# Minibinder mutants against a Sphingomonas thioredoxin domain-containing protein

Target, a thioredoxin domain-containing protein from Sphingomonas: MPGGHDHGAVAPGIAQLGGAFAFSDTVGRTIAQADFRGRWTLLFFGYSRCRASCPIAIPKMVRTADLLRQSGVAARAMFVDIDVPPLGVMRFRRPGAAAAMAGHSGHAHGHGELDRVAAMRALAKAYDGKLIVATGTRAQLSAATRAFAVAREHIPPRPGELGHSINHSSLIYFLAPDTRVAGYAMHDQSVADIERTLRQLARMT

Starting binder and first reference: MSKSVKARIVMRLESFVARQSFVMPPEFMEEFLALKADFLYSEDFSEENLERVLRAIRALVDKAKGIDKEAFDRLERKLRRH

In silico complex, binder last:
């Protein structure tokens, strides 16, 4: 085979599987790959009920993006909830429908999807627009986890636990303005180290 | 090995790469992402496939400036014992 580069039309940050990626925000709007063009995105894949790496990574990403913007680097922070219901159905219901279901009825044991969406919206509200909070349909998240090669392990609940957990990559992905993965940071690195790394990458691009 | 073992191996490799020098060349990251995806989603669960992937990552590590190669040697030995 003389000649040439990889012939995939696909951006290299999409693992050469030919797939674009997309997500859904907390109101069900699509966040397409093109919407990432023109700025750096610090991206973390987790789940809204995570009590380990997500509470560490998210504040660091938001702070780092703020410092980068203050220094002239266009940057945003984004969290993707990868804990999709088995049927892949997203319930971005209007408040009236959710209120009827949550309106103190016999719906107590069916809180999974509504609780997850509520947790996502609470997270977005807590950061006052400085954190993009997203998830996706089963198909969207399958495509995204393949495109980013996100490692994850489903851990079934132990007796007495209310839900499952997910052991997953604790990486903060640096998505460049051309939508390629340019680097990583660990969630436990300092804000200063994360900022320095991304600023150096931004100078190289 | 199992899907869970593959995921844990990938997570350890990710952690190693993320803690190396502050700036990785774009071509290193792209090749690493491709190898990661191939290993993670392949239907080949054999130890031979693990060896293949570790050899490919070692080649990347050997070419890279600023990566702690001795730390990778230690990681490689641990991953083989998964």
């Amino acid at each position: 085979m003389p000649g040439g580069h990889d012939h995939g039309a696909v951006a290299p940050g999409i693992a050469q599987l030919g797939g674009a990626f997309a997500f859904s925000d907390t109101v069900g709007r699509t966040i397409a790959q093109a919407d990432f063009r023109g700025r750096w995105t610090l991206l973390f894949f987790g789940y809204s009920r995570c009590r380990a790496s997500c509470p560490i990574a998210i504040p660091k990403m938001v702070r780092t993006a703020d410092l980068l913007r203050q220094s002239g680097v266009a940057a945003r922070a984004m969290f993707v909830d990868i804990d999709v219901p088995p049927l892949g159905v997203m319930r971005f219901r209007r408040p009236g429908a959710a209120a009827a279901m949550a309106g103190h009825s016999g719906h107590a044991h069916g809180h999974g999807e509504l609780d997850r969406v509520a947790a996502m919206r609470a997270l977005a509200k807590a950061y006052d627009g400085k954190l993009i909070v997203a998830t996706g349909t089963r198909a969207q998240l399958s495509a995204a986890t393949r495109a980013f090669a996100v490692a994850r392990e489903h851990i079934p609940p132990r007796p007495g636990e209310l839900g499952h957990s997910i052991n997953h990559s604790s990486l903060i992905y640096f998505l460049a303005p051309d939508t390629r993965v340019a680097g990583y940071a660990m969630h436990d690195q300092s804000v200063a180290d994360i900022e320095r790394t991304l600023r150096q990458l931004a100078r190289m691009t | 090995m199992s899907k869970s073992v593959k995921a844990r191996i990938v997570m350890r490799l990710e952690s190693f790469v993320a803690r190396q020098s502050f700036v990785m060349p774009p071509e290193f990251m792209e090749e690493f992402l491709a190898l990661k995806a191939d290993f993670l989603y392949s239907e080949d669960f054999s130890e031979e496939n693990l060896e293949r992937v570790l050899r490919a990552i070692r080649a990347l590590v050997d070419k890279a400036k600023g990566i702690d190669k001795e730390a990778f040697d230690r990681l490689e030995r641990k991953l083989r014992r998964h």

All structures here are computed rather than measured, so every effect on binding is a prediction.

## Ala7 to Val, Phe22 to Arg, Lys36 to Val, Leu40 to Phe

The entry for these four binder mutations lists their predicted effect on binding as unfavorable. Val36 still rests against target Ala149 but cannot make lysine's hydrogen bonds to that residue's backbone or to target Tyr173 and Tyr184. Binder Arg8 also loses its salt bridge to target Glu153. Either loss may matter, but no single mutation can be blamed.

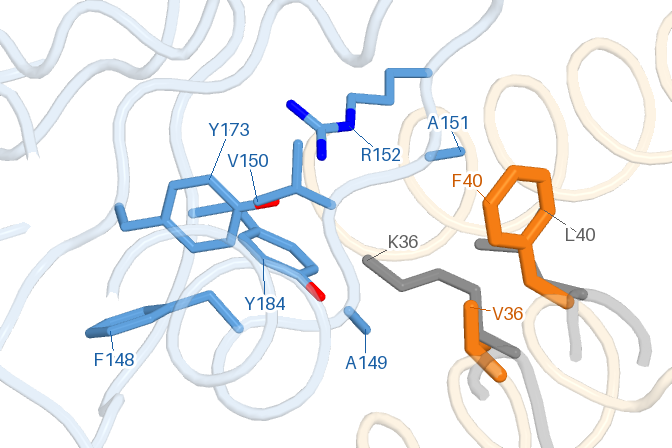
Lys36 to Val and Leu40 to Phe (old side chains gray, new orange) near target Ala149, Ala151, Tyr173 and Tyr184 (blue). In every panel, a dashed line is a polar contact in that particular model; the text goes by what most predictions agree on, which may be fewer bonds.

## Ala18 to Gly

Summary line: Ala18 to Gly and predicted binding. Direction: downward. Alanine, in the first helix, sits against target Ala185 and Met186, whereas glycine only grazes that surface. Removing the methyl group probably costs packing and may loosen the helix.

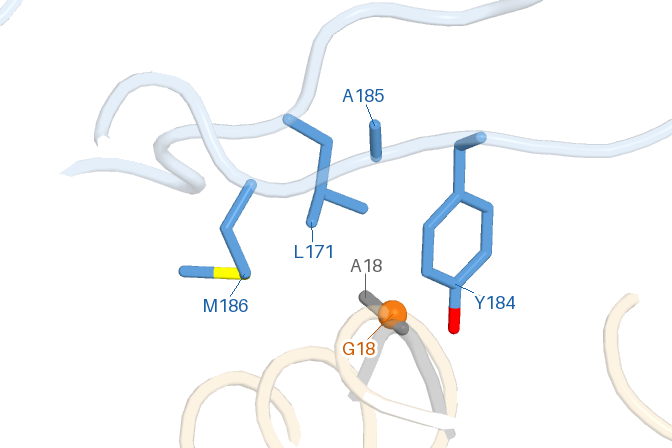
Ala18 to Gly beside target Tyr184, Ala185 and Met186.

## Met11 to Trp, Phe22 to Gly, Met29 to Tyr, Tyr41 to Gln

The outcome of this set is a large predicted loss of binding. In the reference, binder Met11 nestles among target Ala151, Arg152, Asn167 and His168, and binder Met29 lies against target Gly183 and Tyr184. Bulky rings may not fit where flexible methionines do, but the mutant cannot be placed reliably and the cause stays open.

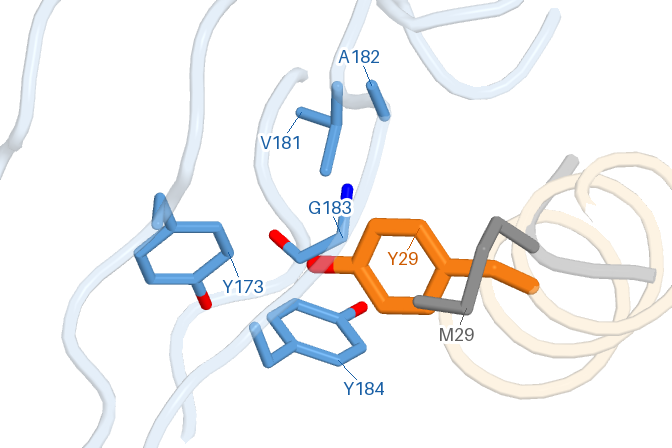
Met29 to Tyr, overlaid on the reference pose, near target Gly183 and Tyr184.

## Glu30 to Gln

The entry for Glu30 to Gln shows essentially no predicted effect on binding. This second-helix position trades a salt bridge with target Arg180 for packing against it and a hydrogen bond to the target Val181 backbone. The exchange appears even, and the reference stands.

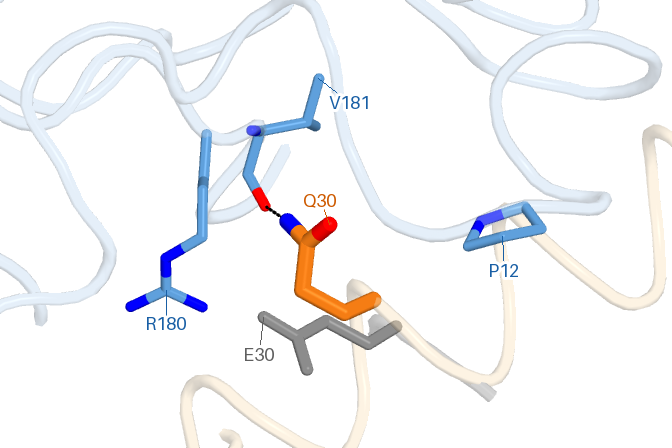
Glu30 to Gln with target Pro12, Arg180 and Val181.

## Met24 to Val

Summary line: Met24 to Val and modelled binding. Direction: upward. The loop methionine only brushes target Ala182 and Leu201, and valine makes no lasting contact, so the contacts do not explain the gain. This mutant becomes the reference.

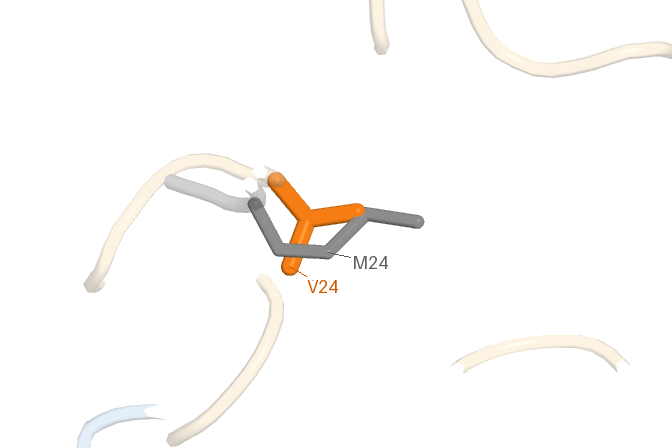
Met24 to Val, with no target residue close enough to draw.

## Ser21 to Gln

The outcome of Ser21 to Gln is a predicted loss of binding. Neither side chain holds a contact with the target. An effect on the binder's loop shape is possible, but the interface offers no explanation.

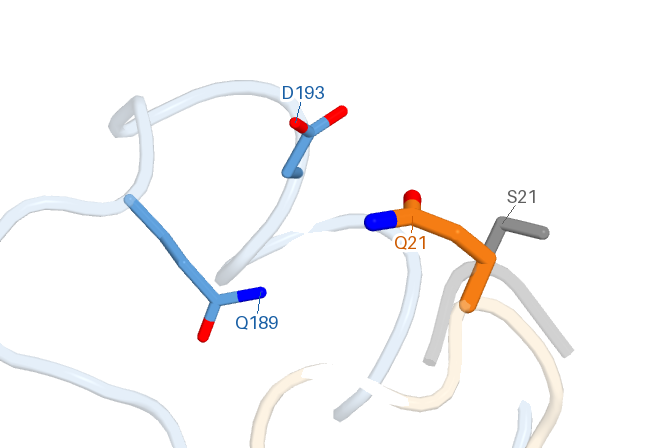
Ser21 to Gln with target Gln189 and Asp193.

## Ala18 to Gly in the Val24 background

The entry for Ala18 to Gly here lists its computed effect on binding as strongly unfavorable. Packing against target Tyr184, Ala185 and Met186 fades. Binder Val23 also leaves target Gln200 and Leu201, and binder Lys36 loses its hydrogen bond to target Tyr184, suggesting that the disturbance spreads beyond the missing methyl group.

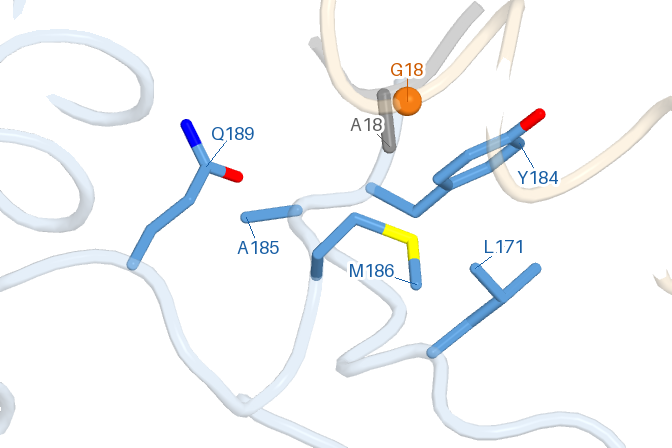
Ala18 to Gly near target Tyr184, Ala185, Met186 and Gln189.

## Glu30 to Met, Phe32 to Ile, Ala34 to Leu, Leu40 to Arg

Summary line: these second-helix mutations and predicted binding. Direction: sharply downward. They remove the ring that meets target Tyr184 and the charge that pairs with target Arg180, and put arginine where leucine covers target Ala149 and Ala151. Any of these could hurt, and the mutant has no dependable bound structure to distinguish them.

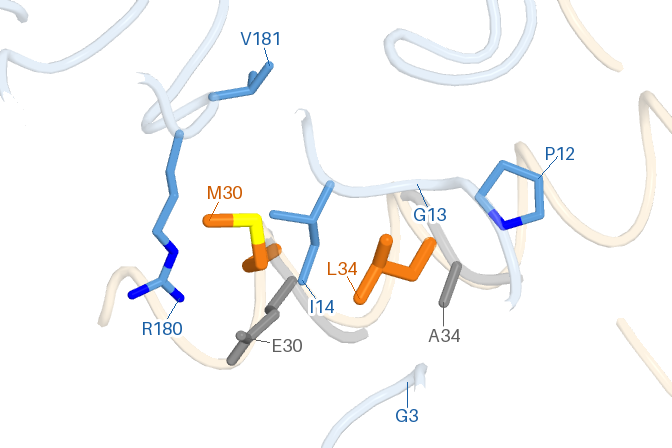
Glu30 to Met and Ala34 to Leu, overlaid on the reference pose, near target Pro12, Ile14 and Arg180.

## Ala18 to Gly, Glu30 to Gln, Lys36 to Gln, Tyr41 to Asn

The outcome of this combination is a predicted gain in binding, and it becomes the reference. The binder shifts, and its Gly18 backbone hydrogen-bonds to target Gln189 and the target Met186 backbone. Binder Gln30 bonds to the target backbone at Ala182, Gln36 keeps the bond at target Ala149, and Asn41 bonds at target Arg146, where tyrosine used Thr145.

Glycine, harmful alone, may permit a closer approach in this shifted pose, but the credit belongs to the set.

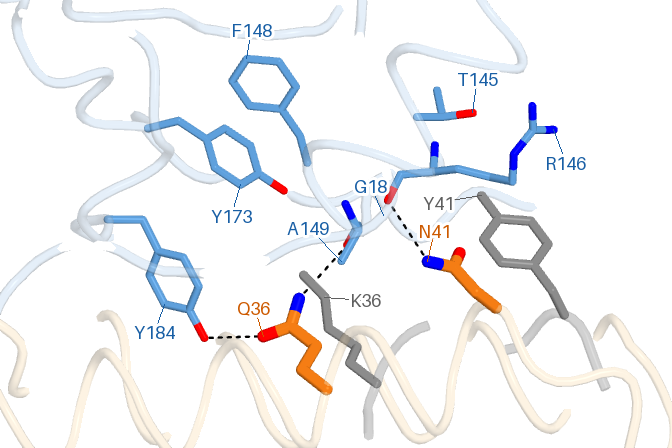
Lys36 to Gln and Tyr41 to Asn near target Thr145, Arg146, Ala149 and Tyr184.

## Gln36 to Lys

The entry for Gln36 to Lys lists its predicted effect on binding as favorable. Both residues hydrogen-bond to the target Ala149 backbone. Lysine gives up glutamine's contacts with target Tyr184, while binder Met11 gains target Ser169 and binder Val23 gains target Thr197. Its length or charge may seat the binder better. Lys36 joins Gly18, Val24, Gln30 and Asn41 in the new reference.

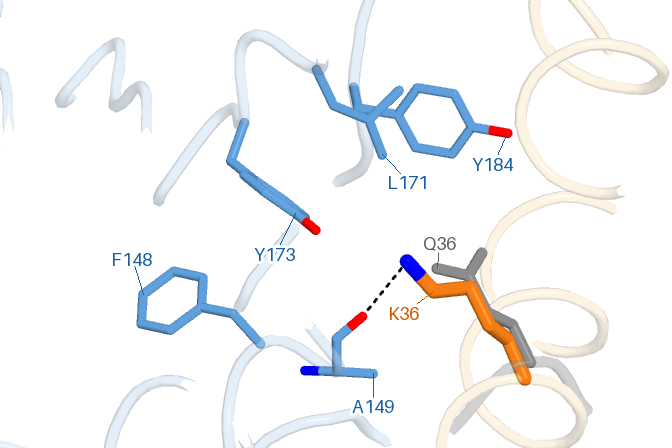
Gln36 to Lys among target Ala149, Tyr173 and Tyr184.

## Glu14 to Phe

Summary line: Glu14 to Phe and expected binding. Direction: steeply downward. This first-helix glutamate hydrogen-bonds to target Ser169 and leans on target Leu171. The mutant has no trustworthy placement, plausibly because the ring crowds the site and cannot supply that bond.

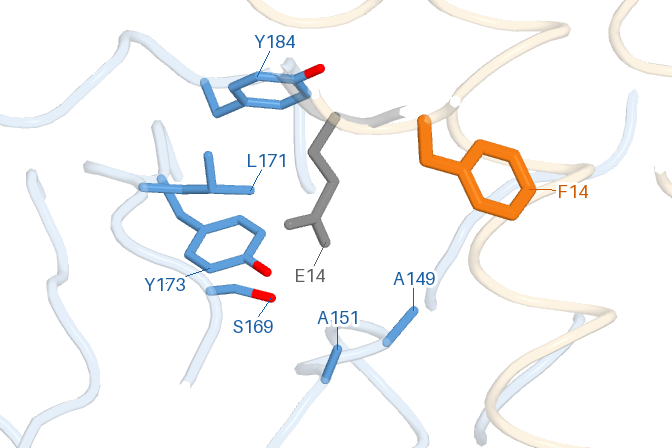
Glu14 to Phe, overlaid on the reference pose, near target Ser169, Leu171 and Tyr184.

## Asn41 to Glu

The outcome of Asn41 to Glu is a loss of modelled binding. Glutamate still touches target Arg146 but loses the hydrogen bond to its backbone and forms no salt bridge. The site seems to prefer a hydrogen-bond donor over an opposite charge. Binder Val23 also loses its packing.

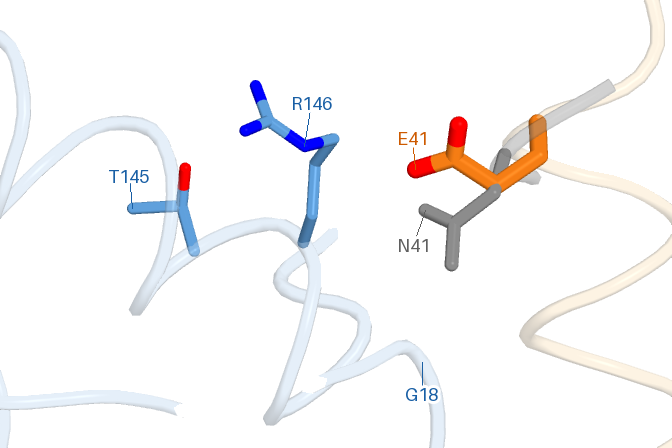
Asn41 to Glu beside target Thr145 and Arg146.

## Gln30 to Glu

The entry for Gln30 to Glu lists its predicted effect on binding as roughly null. Hydrogen bonds to the target backbone at Val181 and Ala182 give way to a glancing contact with target His7. Those bonds apparently add little, consistent with the earlier opposite swap. Gln30 stays.

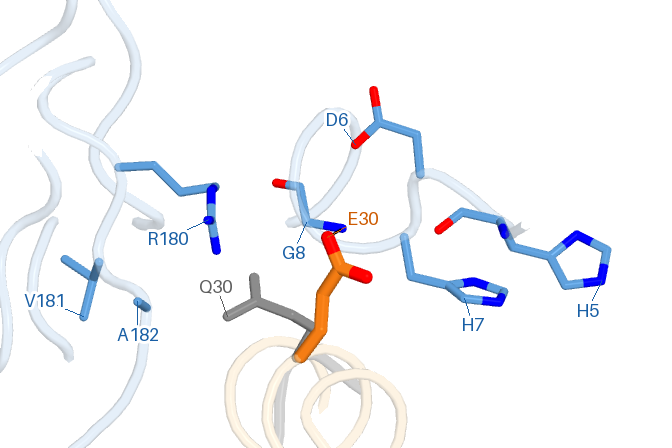
Gln30 to Glu near target His7, Arg180, Val181 and Ala182.

## Val23 to Phe

Summary line: Val23 to Phe and computed binding. Direction: none to speak of. Valine lies against target Thr197, Gln200 and Leu201, while phenylalanine only skims Gln200. Its loop neighbors may compensate, as binder Phe22 reaches target Arg196 and the binder Val24 backbone bonds to target Gln200. Val23 stays.

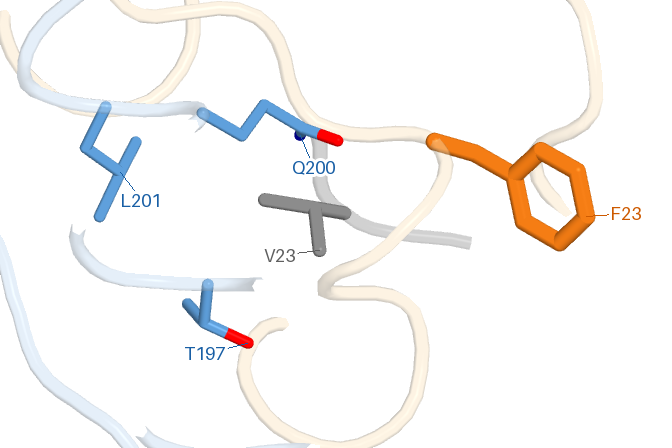
Val23 to Phe with target Thr197, Gln200 and Leu201.

## Val24 to Glu, Pro26 to Leu, Glu27 to Ile, Asp38 to Lys

The outcome of these mutations is a large drop in predicted binding. Ile27 loses glutamate's salt bridge to target Arg203, and Leu26 keeps contact with target Leu201 but exchanges Arg203 for Met204. Binder Glu24 and Lys38 find no stable partner. The broken salt bridge is a plausible contributor, though it is not tested alone.

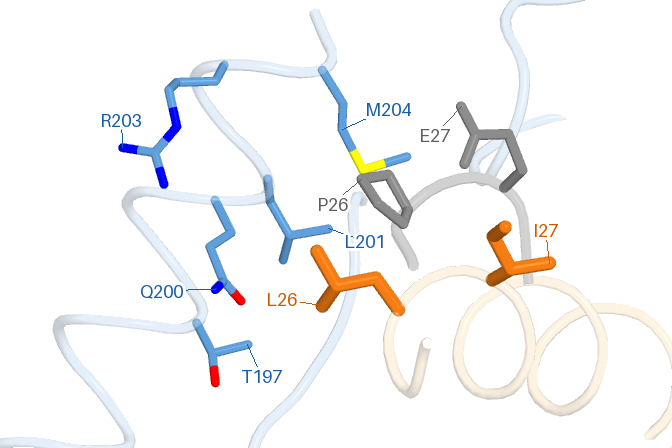
Pro26 to Leu and Glu27 to Ile near target Leu201, Arg203 and Met204.

## Lys36 to Ile

The entry for Lys36 to Ile lists its expected effect on binding as unfavorable. Isoleucine hardly reaches target Ala149 and loses the backbone hydrogen bond, and binder Glu27 parts from target Arg203. A short, branched, nonpolar side chain seems ill suited here, which also fits the earlier mutant carrying Val36.

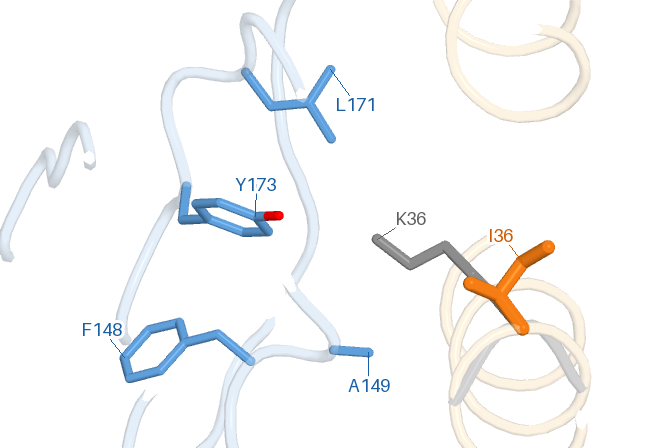
Lys36 to Ile near target Phe148, Ala149 and Tyr173.

## What the predictions favor

The best design overall is the Gln36 to Lys mutant: MSKSVKARIVMRLESFVGRQSFVVPPEFMQEFLALKADFLNSEDFSEENLERVLRAIRALVDKAKGIDKEAFDRLERKLRRH

It differs from the start by Ala18 to Gly, Met24 to Val, Glu30 to Gln and Tyr41 to Asn. Its predicted binding is far better, and its interface is modelled with confidence.

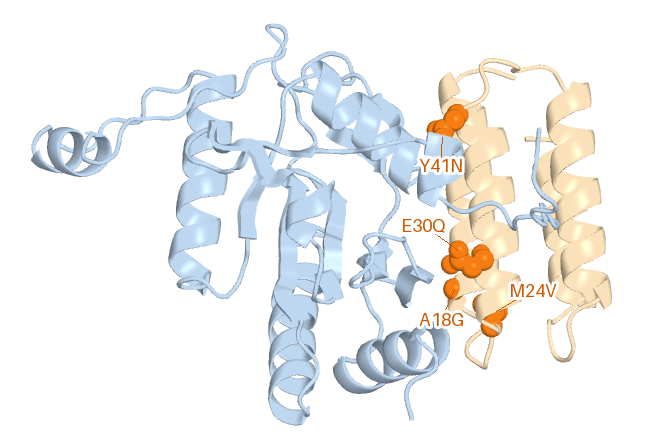
The final complex, with the target pale blue, the binder pale orange and side chains that differ from the start as orange spheres.

The predictions favor polar side chains at three binder positions: Glu14 facing target Ser169, Lys36 reaching the target Ala149 backbone, and Asn41 bonding to the target Arg146 backbone. Around them, binder Met11 and Leu40 cover target Ala151, and binder Met29, Phe32 and Leu33 surround target Tyr184. Binder Arg8, Arg19 and Glu27 pair with target Glu153, Asp188 and Arg203, respectively. These nonpolar contacts and salt bridges look worth keeping, although none is tested singly.

In the binder's loop, the models prefer Ser21 to glutamine and Val24 to methionine, despite little direct contact. Position 23 accepts valine or phenylalanine, and position 30 glutamine or glutamate. The predictions argue against phenylalanine at 14, isoleucine at 36, glutamate at 41, and glycine at 18 without the mutations that accompany the shifted pose.